Engineer: The target is methylated-DNA--[protein]-cysteine S-methyltransferase: MALDMHPSETYARLSERSADYHRMAVALDWLAERWQERPSLEEAAEAVGLSPFHFQRTFTRWAGVSPKTFVSAIAHAEARRSLEAGASVLDAAYDAGLSGPSRLHDLFIAQEAATPGEVRRRGAGMTLTYGWAPTPFGRGLFVMAERGLAGLAFSDGDDAATYDDMHRRFPAADWVRDDEAAGQTAVHAFAGGQGPLPIVLIGSPFHIQVWKALLRIPTGATSTYGQVAEWAGKPRAYQATGGAIGANPISLLIPCHRAIAKDGRLTGYHWGLARKAAMLGLEAVQAAG

The starting design is a 94-residue minibinder: MVFIGVFNARSKDFNFVLIIDSKTGTVEYHFTKRKGNRVFKGKIKFKKEPLNPKKVREELKKEAEKRGLYLDEKLLDYIEEKVEEFLEYLEKFK

Co-folded model of the target and the binder:
Amino acid sequence: MALDMHPSETYARLSERSADYHRMAVALDWLAERWQERPSLEEAAEAVGLSPFHFQRTFTRWAGVSPKTFVSAIAHAEARRSLEAGASVLDAAYDAGLSGPSRLHDLFIAQEAATPGEVRRRGAGMTLTYGWAPTPFGRGLFVMAERGLAGLAFSDGDDAATYDDMHRRFPAADWVRDDEAAGQTAVHAFAGGQGPLPIVLIGSPFHIQVWKALLRIPTGATSTYGQVAEWAGKPRAYQATGGAIGANPISLLIPCHRAIAKDGRLTGYHWGLARKAAMLGLEAVQAAG
Amino acid sequence: MVFIGVFNARSKDFNFVLIIDSKTGTVEYHFTKRKGNRVFKGKIKFKKEPLNPKKVREELKKEAEKRGLYLDEKLLDYIEEKVEEFLEYLEKFK
């Protein structure tokens, strides 16, 4: 056996972070329901019955910053979004004390537009490697194609449901399990891996336009479903845009979590509002640096 | 097949994403100042020639100057490096 980085310290840290996400998820869900109200995470912990001191330690291990810093970063990001609409000047840059995360989520995308019939039939002769691995957002299902990652989804304990959801996208393909390959991909994506992550996007022309529109939203920013629809070339196509967002096969990396309601509420996320809040909060922290 | 490079980064003054589309020969840029509320975004199209890292650098600098924004040399060096990295990636598929 070659020296294996993925059962190593790097994978172990990612695995601990994944477990911490699951411990935090109920508080993050409480926060997500009250997103625009800017409650403290201490309030969230109390509301869901978690010990304040153990919560702070676990949260800081998970997020890399204190709960107060996390919520402050969210507040700063939301104030910026509102000010872009209102033309006011926001105060000084908020510094979260992290060194540059600039290479996280650099992507090389191999993109192919196809009809739904073409996508369904294409799986014949195609091998997809899939596997389970930890992520900062809990247990992830990774689906790898020859040219790169083709799917990323999350499980809160019902692995079969998560698998079935992804399998439906390429039902004619040969699905081969390899958790070690998934682990290597998880480390690359989330634990300081080397260079841009190769991914593969296949979808209808409209889905492609929506997914490309989402890529315009930088880490730490959000946009509205209406703006995404407009960028995708179909203003006011709100239901179709929401459908395309929900059809995103590569969660997080195609940043569908960055689309929010016009009034600032967190609504509708395929993998749950706790995960949406976690993603938006960590990205706000990363952007503040 | 369309190949796209997405580069998400933070500099001293900006959070930004660059989206480089090989088929259209375009570079979309979305910069948000870390201090204040300024947003600097647009699209550069290289219609009749291959993407060129130095031209991307120069065009971004020009576009920022039109808006009274300064892109420091370290940021511009980084951007040039990322465009070059994407072009190397594309060579694997030619």

Where do they meet?

Analyst: The binder's first strand pairs with the target strand running through L107, I109 and Q111. Its sheet also covers target K212, L215, R216 and P218 and reaches R80 and A287, while its second helix rests on target F108. All structures and binding outcomes here are computed rather than measured.

Engineer: Should the V2L+N8D variant bind worse than the starting design?

Analyst: No, it is predicted to bind about the same. Binder L2 keeps valine's backbone pairing with target Q111. Further along that strand, D8 trades a hydrogen bond to target D106 for pairing with L104 and H105, and still holds T219. The starting design remains the parent, our best so far.

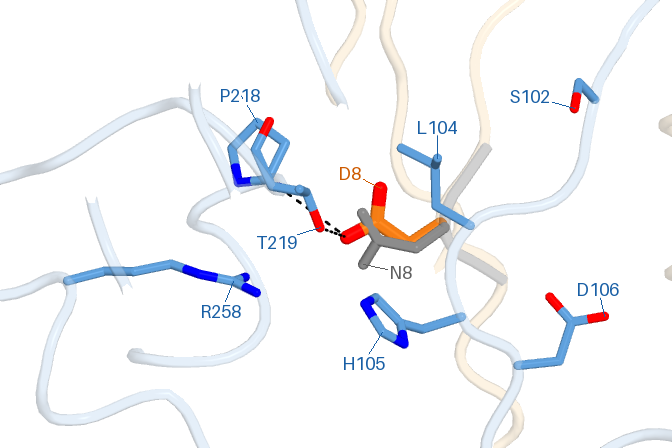
N8D near target L104, H105, D106 and T219, with the old side chain gray, the new one orange and target residues blue. Each close-up shows one of several predicted models, with close polar atoms joined by dashes; the description keeps to bonds found in a majority of the models.

Engineer: What does R34A+Y78F do to predicted affinity?

Analyst: It reduces it. Binder loop residue R34 hydrogen-bonds to target R80 and A288, whereas alanine only grazes R80. Helix residue 78, already marginal, loses steady contact. The lost loop bonds are a plausible cause, though neither mutation is isolated.

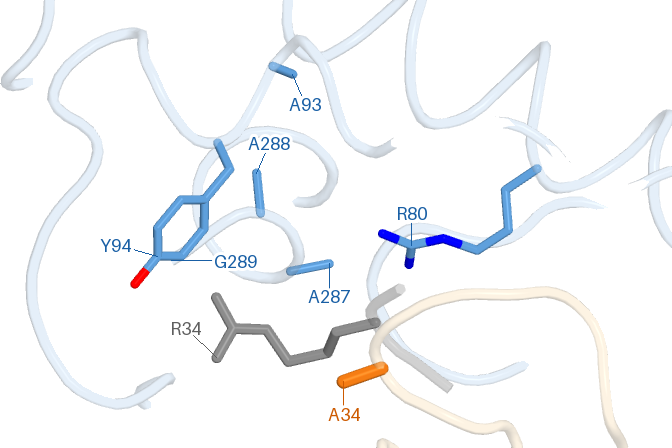
R34A near target R80, A287 and A288.

Engineer: Tell me if N8D+N15L compromises binding.

Analyst: It doesn't; it is predicted to strengthen it. Binder D8 again pairs with target L104 and H105, and now forms a salt bridge with R258. On the second strand, L15 gives up asparagine's hydrogen bond to target A287 but still packs there, as suits a nonpolar side chain. N8D brought no gain alongside V2L, so leucine or the combination may matter. This becomes the parent.

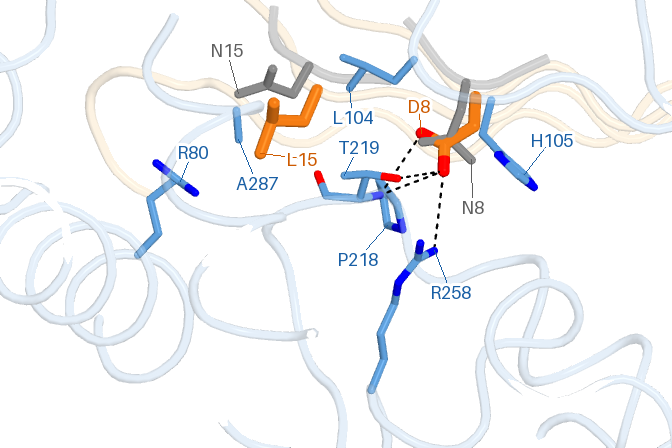
N8D and N15L near target H105, T219, R258 and A287.

Engineer: Does L15G+Y89F make a better binder?

Analyst: No, a far worse one in the prediction. Glycine has no side chain to lay against target A287, while binder helix residue 89 still meets target F108. The binder shifts and D8 loses its backbone pairing. I suspect glycine, which also tends to destabilize strands.

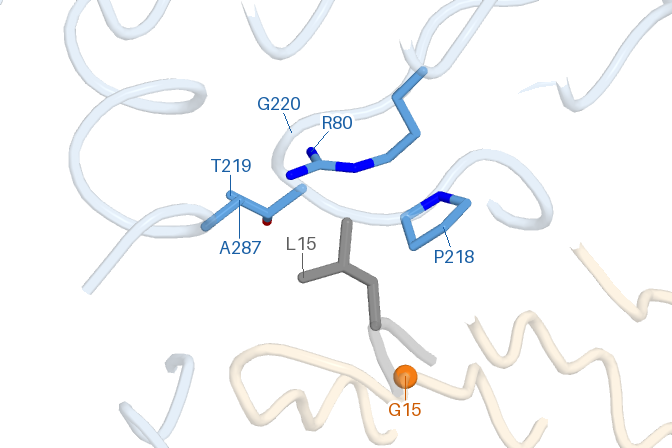
L15G near target R80, P218 and A287.

Engineer: Is I4F+D8E+G36Y stronger or weaker than the parent?

Analyst: Weaker, as modelled. Binder F4 adds packing on target I109 and Q111, and loop residue Y36 only brushes L83. E8 keeps its bonds to target T219 but loses the R258 salt bridge and the pairing with L104 and H105, and the binder moves. Glutamate may be too long here despite having the same charge.

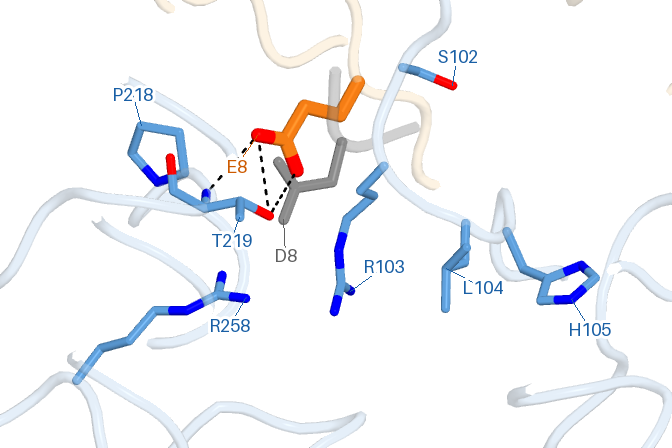
D8E near target L104, H105, T219 and R258.

Engineer: Would I4L+R10K hurt how the binder sticks?

Analyst: No, it is predicted to help. In the first strand, L4 adds packing on target I109 while keeping K212. K10 preserves arginine's packing on target L98 and L104 and its pairing with S102, and hydrogen-bonds to the backbone of G289 as well as Q286. Lysine suits that mix of greasy surface and backbone oxygens, though the credit can't be divided. Both mutations join the parent.

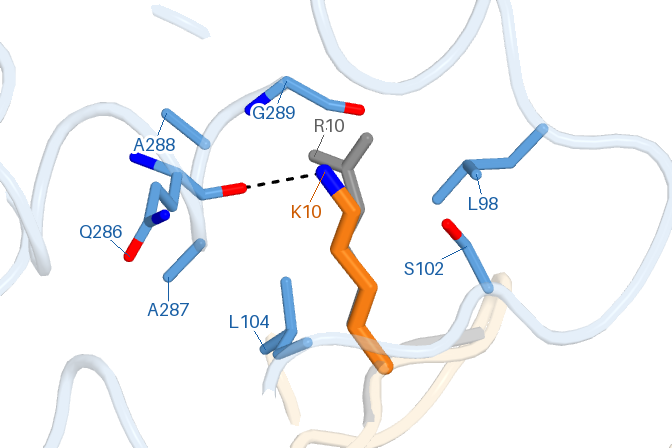
R10K near target L98, S102, L104, Q286 and G289.

Engineer: Should N37G+K74D bind worse than this parent?

Analyst: No, about the same is expected, so the parent stays. Binder residue 37, in the fourth strand, only skims target R80 and L83 either way. Helix residue 74 loses its hydrogen bond to target S99 and its packing on G100, which seem dispensable here.

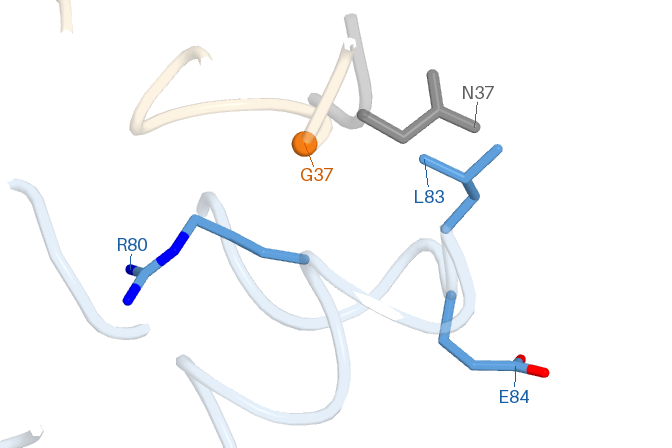
N37G near target R80, L83 and E84.

Engineer: What does L15V+K82D do to affinity?

Analyst: It sharply reduces predicted affinity. Binder V15 hardly reaches target A287. In the helix, K82's salt bridge with target D106 gives way to two neighboring negative charges. Repulsion is a likely contributor, but the shorter residue 15 could matter too.

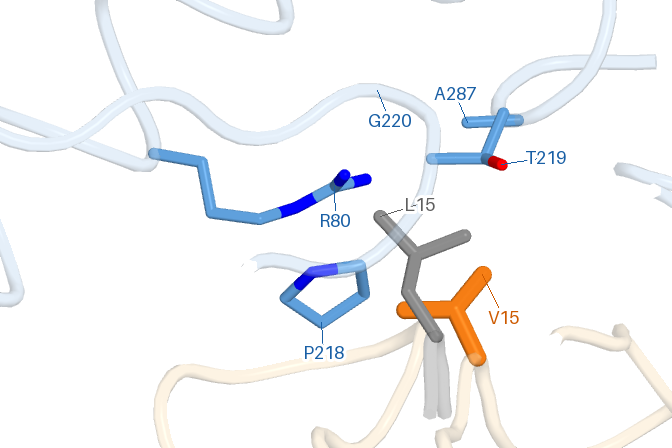
L15V near target R80, P218 and A287.

Engineer: Tell me if L4V+Y78L compromises binding.

Analyst: Yes, severely, according to the prediction. Binder V4 keeps its backbone bond to target I109 but stops packing on I109 and K212. Residue 78 contacts target P101 as either tyrosine or leucine. Valine may be too short, although K10 also loses packing and Y78L could share the blame.

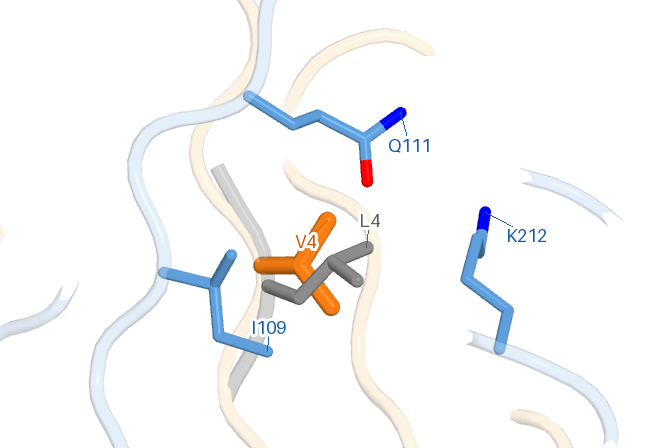
L4V near target I109, Q111 and K212.

Engineer: Does L15Y+R34Y improve the binder?

Analyst: No, it is predicted to be much worse. Binder Y15 leaves target A287 for P218 and A221. Y34 lies against target R80, without arginine's hydrogen bonds to the backbone of A287 and A288. D8 also loses its pairing, suggesting that the rings disturb the fit beyond their own positions.

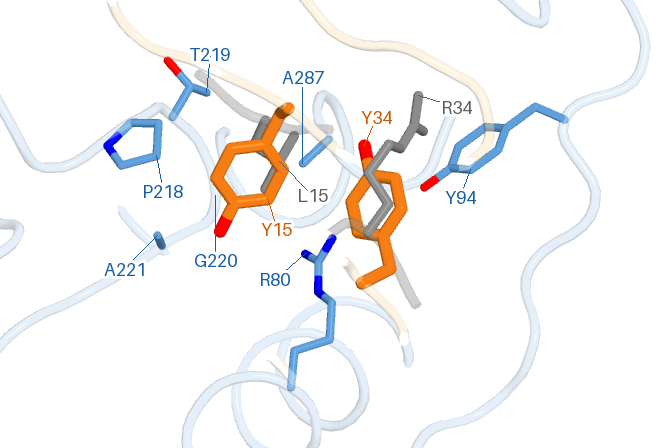
R34Y and L15Y near target R80, P218, A221 and A287.

Engineer: Which describes D21E+T32L+G36D, stronger or weaker?

Analyst: Stronger, as computed. Binder E21, on the second strand, keeps the salt bridge with target K212, and D36 only grazes G86. On the third strand, threonine 32 made little contact, whereas leucine packs on target R80, as L15 and N37 now do too. Covering the nonpolar stem of that arginine may explain the gain, though no mutation is isolated. All three carry forward.

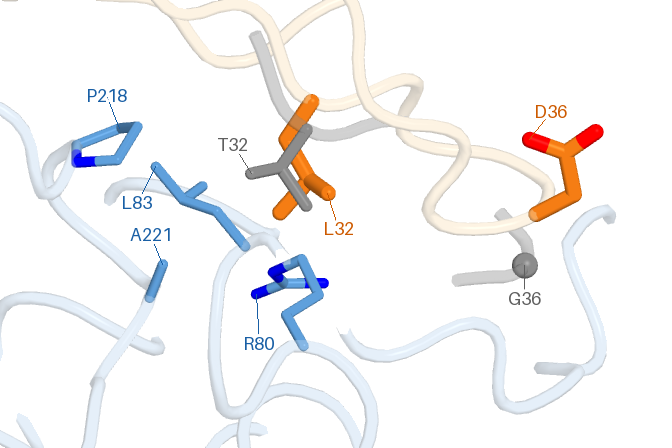
T32L and G36D near target R80, L83 and P218.

Engineer: Would K10F+F16P+Y89F hurt binding?

Analyst: Yes, it is predicted to hurt badly, and no reliable bound arrangement emerges, so there are no new contacts to read. Phenylalanine cannot make binder K10's side-chain hydrogen bonds. F16 hardly touched the target, but proline there could break the second strand. Y89F removes a hydroxyl near target F108. Any of these might contribute.

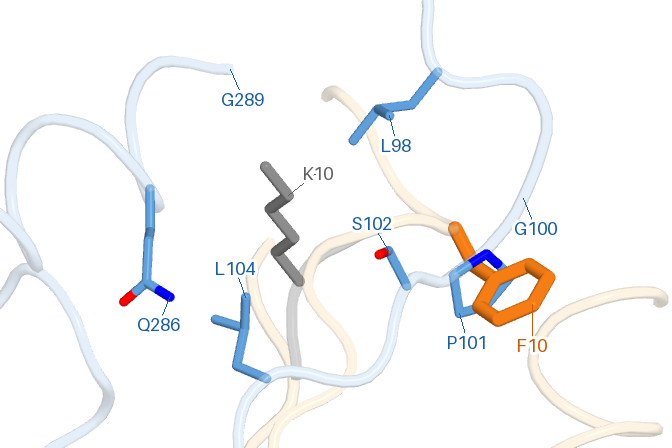
K10F laid onto the parent's pose, near target L98, S102, L104, Q286 and G289.

Engineer: Should F16Q+L32I bind worse than the parent?

Analyst: No, it is expected to be about equal. Binder residue 16 stays at the margin of target P218. I32 keeps the packing on target R80 and adds L83 and P218 with no evident benefit, so either aliphatic side chain seems to serve. The parent is unchanged.

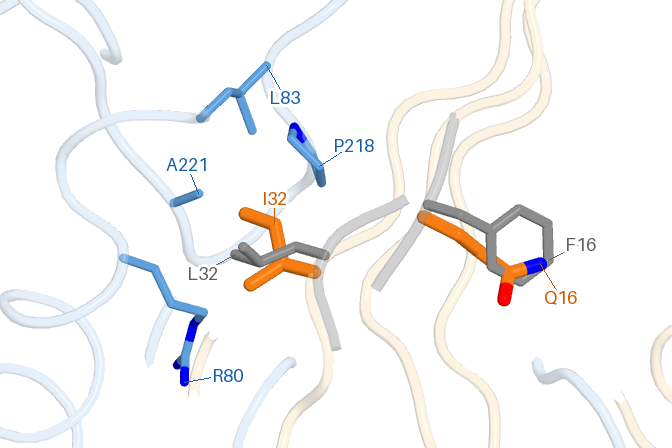
L32I and F16Q near target R80, L83 and P218.

Engineer: What does A9F+F16D+E28W do to predicted affinity?

Analyst: It leaves it about where it was, and the parent stands. Binder residues 9 and 16 have only glancing contacts before and after. On the third strand, W28 gives up glutamate's salt bridge with target R216, and L15 and L32 come off R80. The contacts don't explain why those losses are tolerated, which tempers the case for R80.

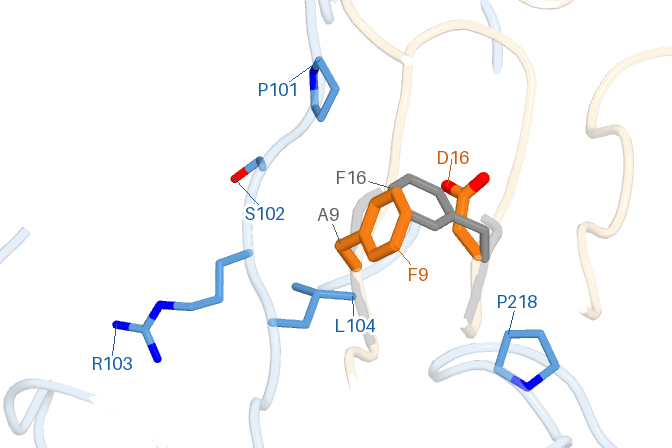
A9F and F16D near target S102, R103, L104 and P218.

Engineer: Tell me if L15V+F93Q compromises binding.

Analyst: No, predicted binding is intact, though no better. Binder V15 loses target R80 but packs on A287 and P218. Near the helix end, Q93 largely gives up phenylalanine's contact with target R147. Valine's tolerance here points to K82D in the earlier loss, although the parents differ.

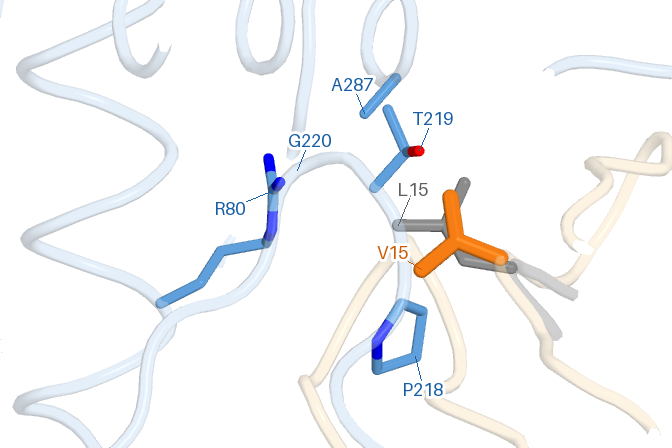
L15V near target R80, P218 and A287.

Engineer: Which design comes out best overall?

Analyst: The one carrying I4L+N8D+R10K+N15L+D21E+T32L+G36D. It is predicted to bind far better than the start, with a confidently modelled interface: MVFLGVFDAKSKDFLFVLIIESKTGTVEYHFLKRKDNRVFKGKIKFKKEPLNPKKVREELKKEAEKRGLYLDEKLLDYIEEKVEEFLEYLEKFK

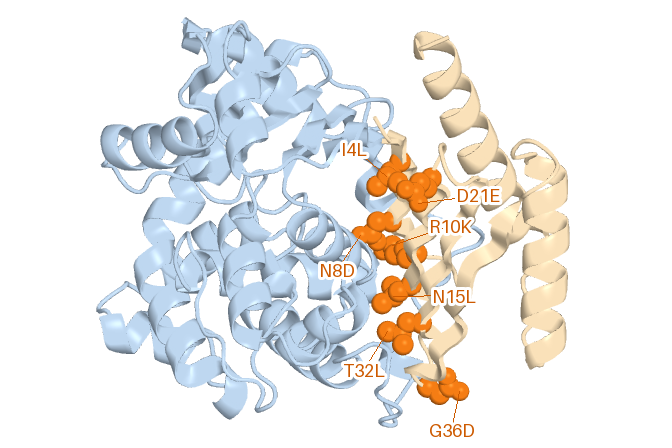
The final complex, with the target pale blue, the binder pale orange and side chains that differ from the start as orange spheres.

Engineer: What does this target want from a binder?

Analyst: The predictions favor a first strand paired along the target from S102 to Q111. On it, they favor leucine at binder position 4 against target I109, aspartate at 8 by T219 and R258, and lysine at 10 spanning L98, L104 and the Q286 backbone. Beyond that strand, they favor a medium aliphatic residue at 15 against target A287, leucine or isoleucine at 32 by R80, and arginine at 34 for backbone hydrogen bonds near A287. Binder E21 and K82 complement target K212 and D106, while binder F7, F86 and Y89 cover target F108.

Binder positions 9, 16, 28, 37, 74 and 93 tolerate some change. The predictions argue against valine at 4, glutamate at 8, phenylalanine at 10, glycine or tyrosine at 15, proline at 16, losing R34, and an acid at 82. Each of those comes with other mutations, so the individual blame remains an inference.